# Nanobody recognition of the pilus assembly protein TadE

The target was the pilus assembly protein TadE from Allocatelliglobosispora scoriae.

Target sequence: MMLLMFGLTSVVAVTRQLRCLDAARDVALAVARGEDPPTLPAGSSVRISRDGDQVVAVVSAAVSLPGGRLPELTVTARATAAVEVSDSGRGSST

Starting nanobody, numbered sequentially along the chain: QVQLQESGGGLVQAGGSLRLSCAASGNISSTKYMGWYRQAPGKEREFVAAISSSGGTLYADSVKGRFTISRDNAKNTVYLQMNSLKPEDTAVYYCASDVLSYWGQGTQVTVSS

Predicted starting complex, target first:
């Protein structure tokens, strides 16, 4: 029982992590290119920032355990996408 | 080049509401994403909400259900309706465009308890 619960939790957490990573990549690309954002998975959250010339998207999601006995786990994924640089690059001054 | 002008900030009691506006001018082709960020004293600037030109929205978890971002493409203006305000929402709110390349001057929002 305990090993099965641990194994199931691990599989659910990894699956959610991969979905969050895909979402984070999609958001980062959409924002960096000025395109419509993808539909995020239900129950997920997003943060958008910029680090230098890159858009950073962080997507987090809660993982509900089977049977609902434990508090939700949170998985987080981070992705970046390059911001397109303007051709007026000789004077990217403020 | 895009110029952004925020307005609508001020002092409000906890539980109150404010509506921020951000008018964009200049090369409006680069306003496909507009959004709001905020910075409280001594903290890093954080994401609040973003909206695409077609109306797709993204919200920070801390503001979901309380804040609503919208835009009027005819006026090239983005709004942030802030409801159920809390003292922790106190910050300077910045409008941003073009993947955080253009920023407004900021508008102070203060929520008293």
């Amino acid at each position: 029982m305990m090993l099965l619960m641990f194994g199931l939790t691990s599989v659910v957490a990894v699956t959610r992590q991969l979905r969050c990573l895909d979402a984070a990549r999609d958001v980062a690309l959409a924002v960096a290119r000025g395109e419509d954002p993808p539909t995020l998975p239900a129950g997920s959250s997003v943060r958008i920032s910029r680090d230098g010339d890159q858009v950073v998207a962080v997507v987090s999601a809660a993982v509900s355990l089977p049977g609902g006995r434990l508090p939700e786990l949170t998985v987080t994924a981070r992705a970046t996408a390059a911001v397109e640089v303007s051709d007026s690059g000789r004077g990217s001054s403020t | 080049q895009v110029q952004l002008q925020e307005s609508g900030g001020g002092l409000v009691q906890a539980g109150g509401s404010l509506r921020l506006s951000c008018a964009a001018s200049g090369n409006i082709s680069s306003t496909k994403y507009m959004g709001w960020y905020r910075q409280a004293p001594g903290k890093e600037r954080e994401f609040v909400a973003a909206i695409s030109s077609s109306g797709g929205t993204l919200y920070a978890d801390s503001v979901k259900g309380r804040f609503t971002i919208s835009r009027d493409n005819a006026k090239n203006t983005v709004y942030l309706q802030m409801n159920s305000l809390k003292p922790e929402d106190t910050a300077v709110y910045y409008c941003a465009s073009d993947v955080l390349s253009y920023w407004g001057q900021g508008t102070q929002v203060t929520v008293s308890s």

All structures and effects described here were predicted by computation, not measured in experiments.

1. Leu58Ile altered a CDR2 residue that lay against target Pro37, Leu40 and Val46. Predicted binding was essentially unchanged, and the starting design remained the parent sequence. Isoleucine touched Pro37 and Ile48, apparently trading one hydrophobic fit for another.

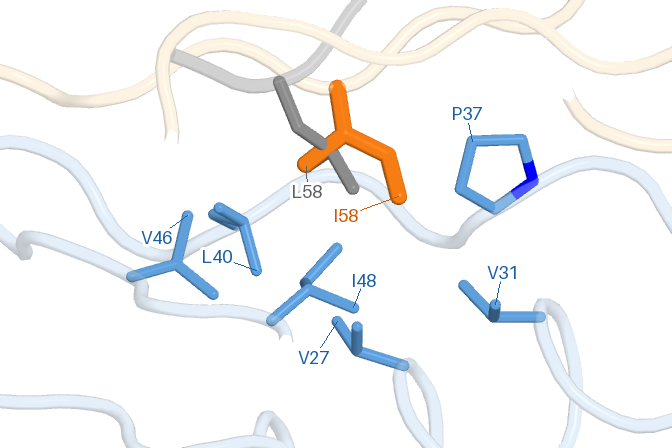
Leu58Ile near target Pro37, Leu40, Val46 and Ile48, with the old side chain gray, the new one orange and target residues blue. Only one of the repeated predictions is pictured each time, with dashes for its possible hydrogen bonds; a bond that most other predictions lack is treated as absent in the text.

2. Lys32His and Tyr33Ile in CDR1 were combined with Leu100Trp in CDR3. Lys32 had touched target Gly34, and Leu100 had met Ser49 and Arg50. Tyr33 had covered Val31, Gly34, Glu35 and Pro37, hydrogen-bonding to the Glu35 backbone. Predicted affinity fell sharply. No reliable binding mode emerged, and the mutations' effects could not be separated.

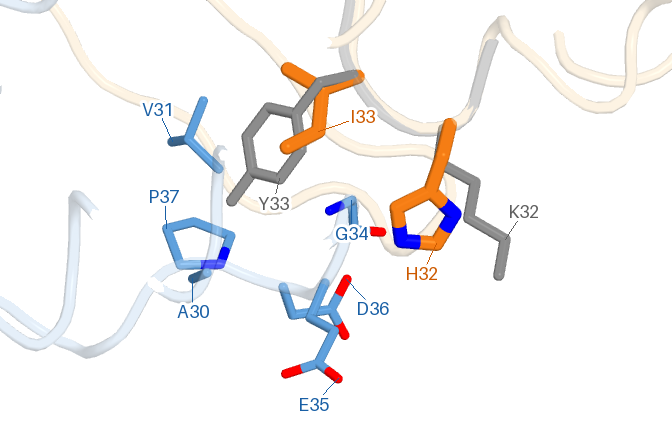
Tyr33Ile and Lys32His, overlaid on the earlier pose, near target Val31, Gly34 and Glu35.

3. Tyr33Ile alone replaced the ring lying across target Val31 and the Gly34–Pro37 loop. Predicted binding was reduced, and the nanobody could not be placed with confidence. Isoleucine probably lacked the broad face and hydrogen-bonding capacity needed there.

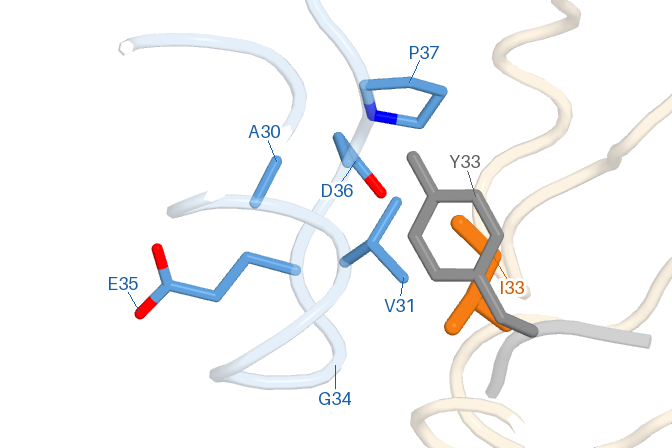
Tyr33Ile beside target Val31, Gly34, Glu35 and Pro37.

4. Tyr33His changed the same loop contact, while Leu100Val shortened the residue facing target Ser49 and Arg50. The variant scored far below the parent sequence. Its placement was uncertain; a smaller ring may have been inadequate, although Leu100Val could also have contributed.

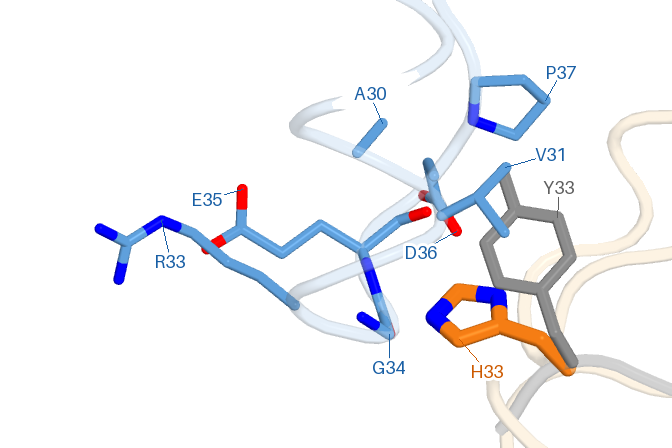
Tyr33His, overlaid on the earlier pose, near target Val31, Gly34 and Glu35.

5. Tyr33Lys put a flexible, positive side chain where tyrosine had bonded to the backbone of target Glu35. Predicted binding was much weaker. No dependable complex was obtained, suggesting that a charge near Glu35 and Asp36 could not replace the ring's packing.

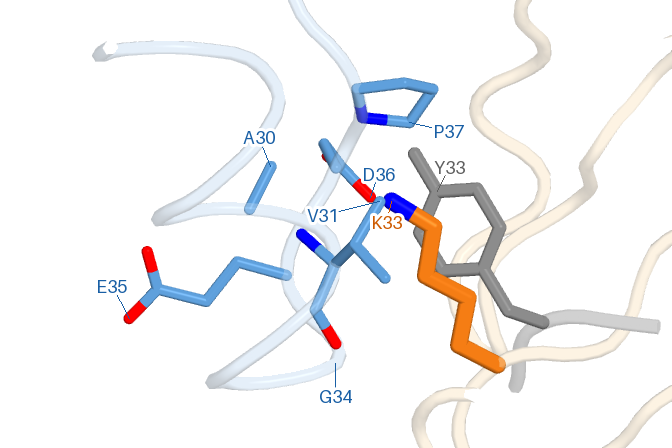
Tyr33Lys near target Val31, Glu35 and Asp36.

6. Leu58Arg introduced charge at the CDR2 contact with target Pro37, Leu40 and Val46. The predicted effect was strongly negative. The model found no convincing arrangement, plausibly because this nonpolar patch accepted leucine or isoleucine but could not compensate for burying a charge.

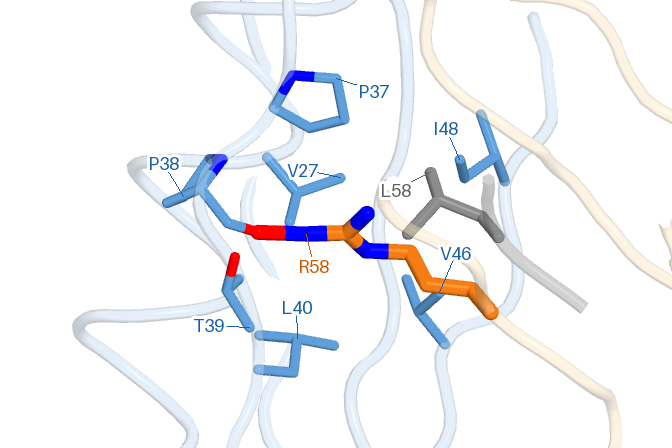
Leu58Arg near target Pro37, Leu40, Val46 and Ile48.

7. Val99Asn changed a CDR3 residue that touched target Val31, Ala32 and Val55 and bonded through its backbone to Arg50. Predicted affinity held roughly steady, and the parent sequence was kept. Asparagine retained that bond and touched Val83 instead, while binder Tyr33 lost contact with Glu35. The backbone bond may have mattered more than valine's particular packing.

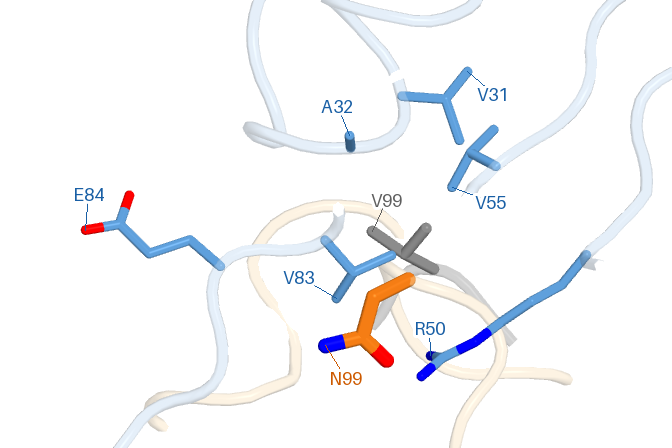
Val99Asn among target Val31, Ala32, Arg50, Val55 and Val83.

8. Ser52Gly and Gly56Arg were paired in CDR2. Ser52 had packed against and hydrogen-bonded to target Asp36, whereas Gly56 had only grazed Pro37. The variant scored level with the parent sequence and was not adopted. Both new residues made only marginal contact, but the backbones of binder Ser53 and Ser54 bonded to Asp36, and Val99 reached target Val85. These gains perhaps offset the losses, which included the Lys32 contact with Gly34 and the Tyr33 contacts with Glu35.

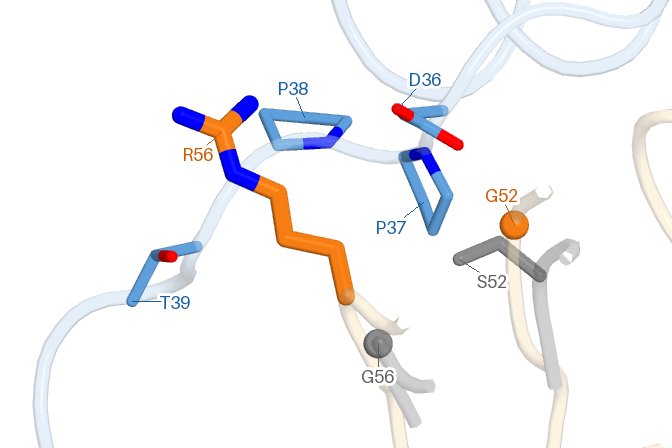
Gly56Arg and Ser52Gly beside target Asp36, Pro37, Pro38 and Thr39.

9. Ser54Gly removed a CDR2 hydroxyl from a residue hydrogen-bonded to target Asp36. Predicted binding was improved, and this variant became the parent sequence. Gly54 bonded to Asp36 through its backbone, and binder Leu58 gained contact with Ile48. Glycine's conformational freedom probably helped the loop settle around the carboxylate.

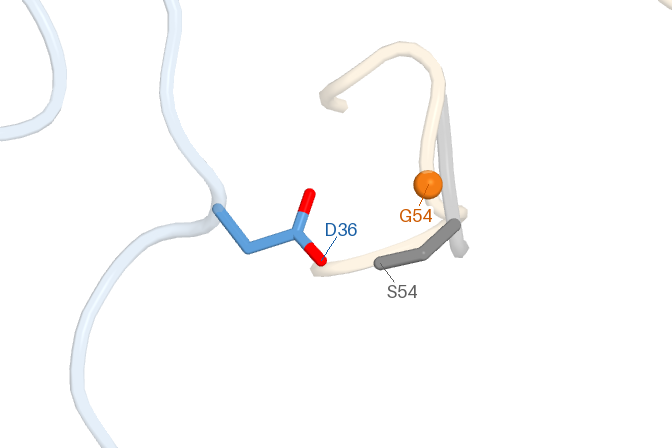
Ser54Gly next to target Asp36.

10. Ser101Ala altered a CDR3 residue that had hydrogen-bonded to target Arg50 in the starting design. The predicted effect was neutral, and the mutation was set aside. Alanine only brushed Arg50, so the serine's bond seemed to contribute little.

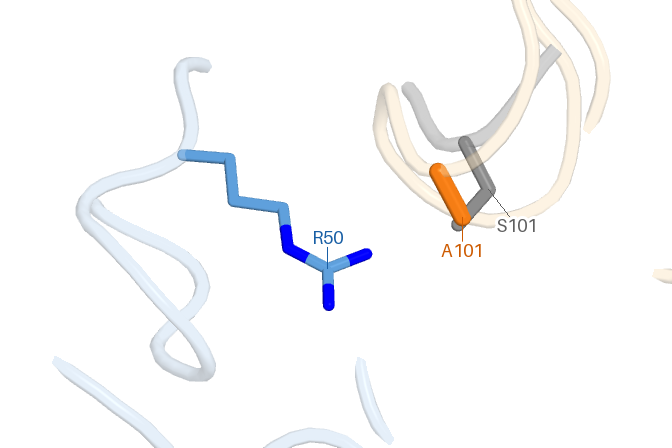
Ser101Ala next to target Arg50.

11. Thr31Asn in CDR1, Tyr59Phe in CDR2 and Val99Thr in CDR3 were introduced together. Thr31 had no consistent target contact, Tyr59 skimmed Val46, and Val99 touched Val31 and Val55 while bonding to Arg50. Predicted affinity rose, and all three mutations were carried forward.

Asn31 lightly touched target Arg33 and Gly34, and Phe59 still skimmed Val46. Thr99, similar in shape to valine, met Val31 and Val83 and kept the backbone bond. Binder Phe47 lost contact with Val46, as did Leu58 with Leu40. These shifts did not clearly explain the gain or single out a mutation.

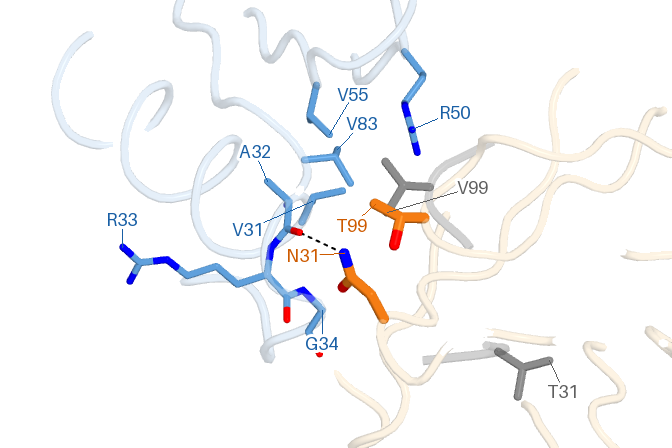
Val99Thr and Thr31Asn near target Val31, Arg33, Gly34, Arg50 and Val83.

12. Ser52Ala removed the hydroxyl at target Asp36, and Thr99Ser trimmed the residue touching Val31 and Val83. Predicted binding was greatly reduced. Ala52 met Asp36 without a hydrogen bond. Ser99 kept its Arg50 bond but exchanged Val31 for Ala32, and binder Leu58 shifted from Ile48 to Leu40. Losing the Asp36 bond without the backbone compensation of variant 8 may have been costly, but neither mutation was tested alone.

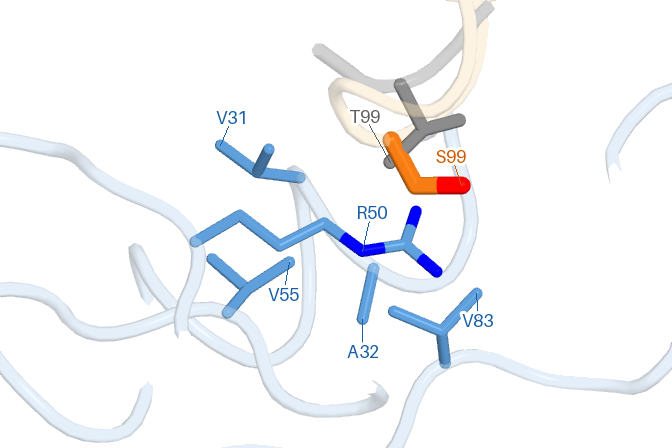
Thr99Ser among target Val31, Ala32, Arg50 and Val83.

13. Tyr33Ser, Ser52His and Leu100Trp changed the contacts with target Val31, Gly34 and Glu35, with Asp36, and with Arg50, respectively. This combination scored well below the parent sequence, by a large margin. It had no trustworthy docking position. Loss of Tyr33 was a plausible cause, given variants 3 and 5, though the bulkier replacements may also have interfered.

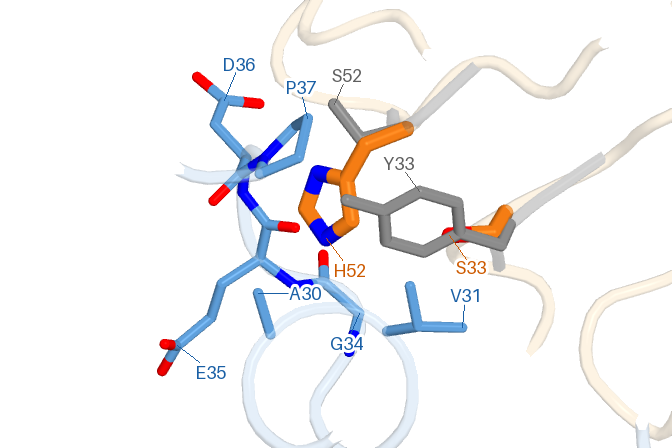
Tyr33Ser and Ser52His, overlaid on the earlier pose, near target Val31, Glu35 and Asp36.

14. Asn31Gly removed the CDR1 side chain that grazed target Arg33 and Gly34. Predicted binding was weaker. Glycine made no lasting contact, binder Tyr33 regained Pro37, and Thr99 moved from target Val31 to Ala32. Asparagine may have helped position the loop, since its direct contacts seemed too light to explain the decline.

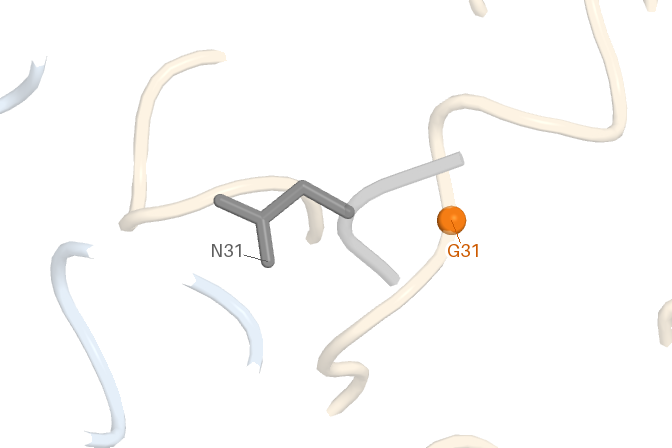
Asn31Gly, with the old binder overlaid on the new pose and no target residue close enough to be drawn.

15. Gly56Leu and Leu58Ile were combined in CDR2. Gly56 had lain lightly against target Asp36 and Pro37, while Leu58 contacted Pro37, Val46 and Ile48. Predicted affinity dropped steeply. No credible binding geometry was found. The earlier tolerance of Leu58Ile cast suspicion on Leu56, but arginine had been accepted at 56 alongside Gly52, so bulk alone was an incomplete explanation.

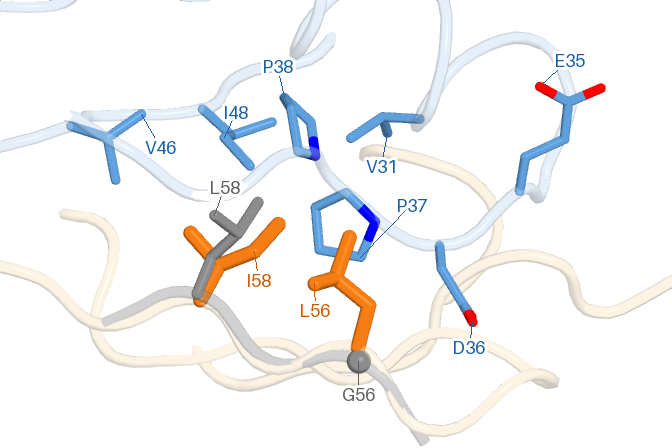
Leu58Ile and Gly56Leu, overlaid on the earlier pose, near target Asp36, Pro37, Val46 and Ile48.

16. Leu100Phe and Ser101Ala changed neighboring CDR3 residues. Leu100 had rested against target Arg50, which Ser101 by then only brushed. The predicted effect was positive, and the variant became the parent sequence. Phe100 packed against Ile48, Ala101 stayed marginal, and binder Asp98 gained a backbone hydrogen bond to Arg50. Since Ser101Ala had been neutral in an earlier parent sequence, the ring's hydrophobic contact was the likelier contributor, although Leu100Phe was not tested alone.

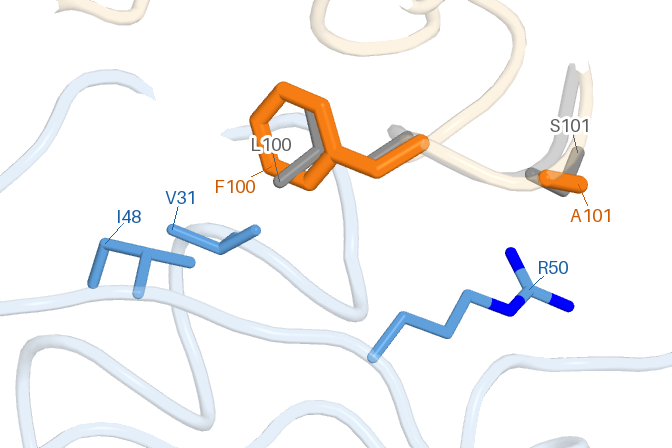
Leu100Phe and Ser101Ala near target Val31, Ile48 and Arg50.

17. Thr99Phe enlarged the CDR3 residue that touched target Val31 and bonded through its backbone to Arg50. Predicted binding was far weaker, and the parent sequence was retained. Phenylalanine reached Val31, Gly34 and Val83 but lost the Arg50 bond, which valine, asparagine, threonine and serine had all kept. The ring probably pushed the backbone out of position.

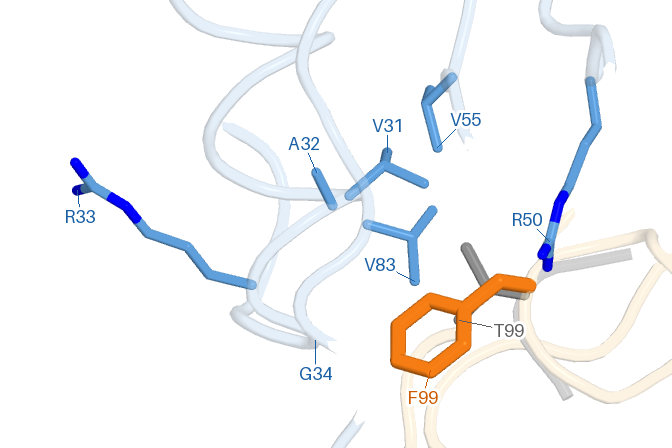
Thr99Phe among target Val31, Gly34, Arg50 and Val83.

Variant 16 was the best design overall, carrying Thr31Asn, Ser54Gly, Tyr59Phe, Val99Thr, Leu100Phe and Ser101Ala. Its predicted binding was much stronger than that of the starting design, although the modelled interface was only moderately certain.

Final nanobody: QVQLQESGGGLVQAGGSLRLSCAASGNISSNKYMGWYRQAPGKEREFVAAISSGGGTLFADSVKGRFTISRDNAKNTVYLQMNSLKPEDTAVYYCASDTFAYWGQGTQVTVSS

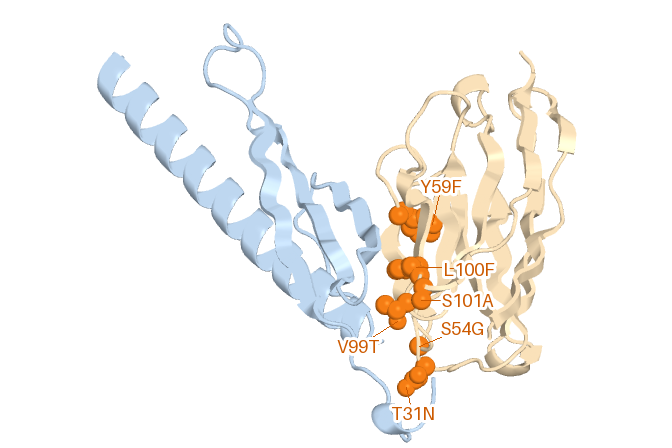
The final complex, with the target pale blue, the nanobody pale orange and side chains that differ from the start as orange spheres.

The predictions favored a binder that engaged both the target's Val31–Pro37 stretch and its Ser45–Arg50 strand. At the first, they favored tyrosine at binder position 33 for broad packing and a bond to the Glu35 backbone, serine at 52 and glycine at 54 near Asp36, and asparagine over glycine at 31. Along the strand, framework Tyr37, Phe47 and Asp61 supplied contacts but were never varied. Target Ile48 suited hydrophobic partners: an aliphatic residue at binder position 58 and, probably, phenylalanine at 100. Position 99 called for a compact side chain, such as threonine, that left the backbone free to bond to Arg50, while a hydroxyl at 101 was dispensable.

The predictions argued against replacing Tyr33, placing arginine at 58 or forcing a large ring into 99. Ala52 with Ser99, Leu56 with Ile58, and both combinations containing Trp100 were also disfavored, though the individual costs of those mutations remained unresolved.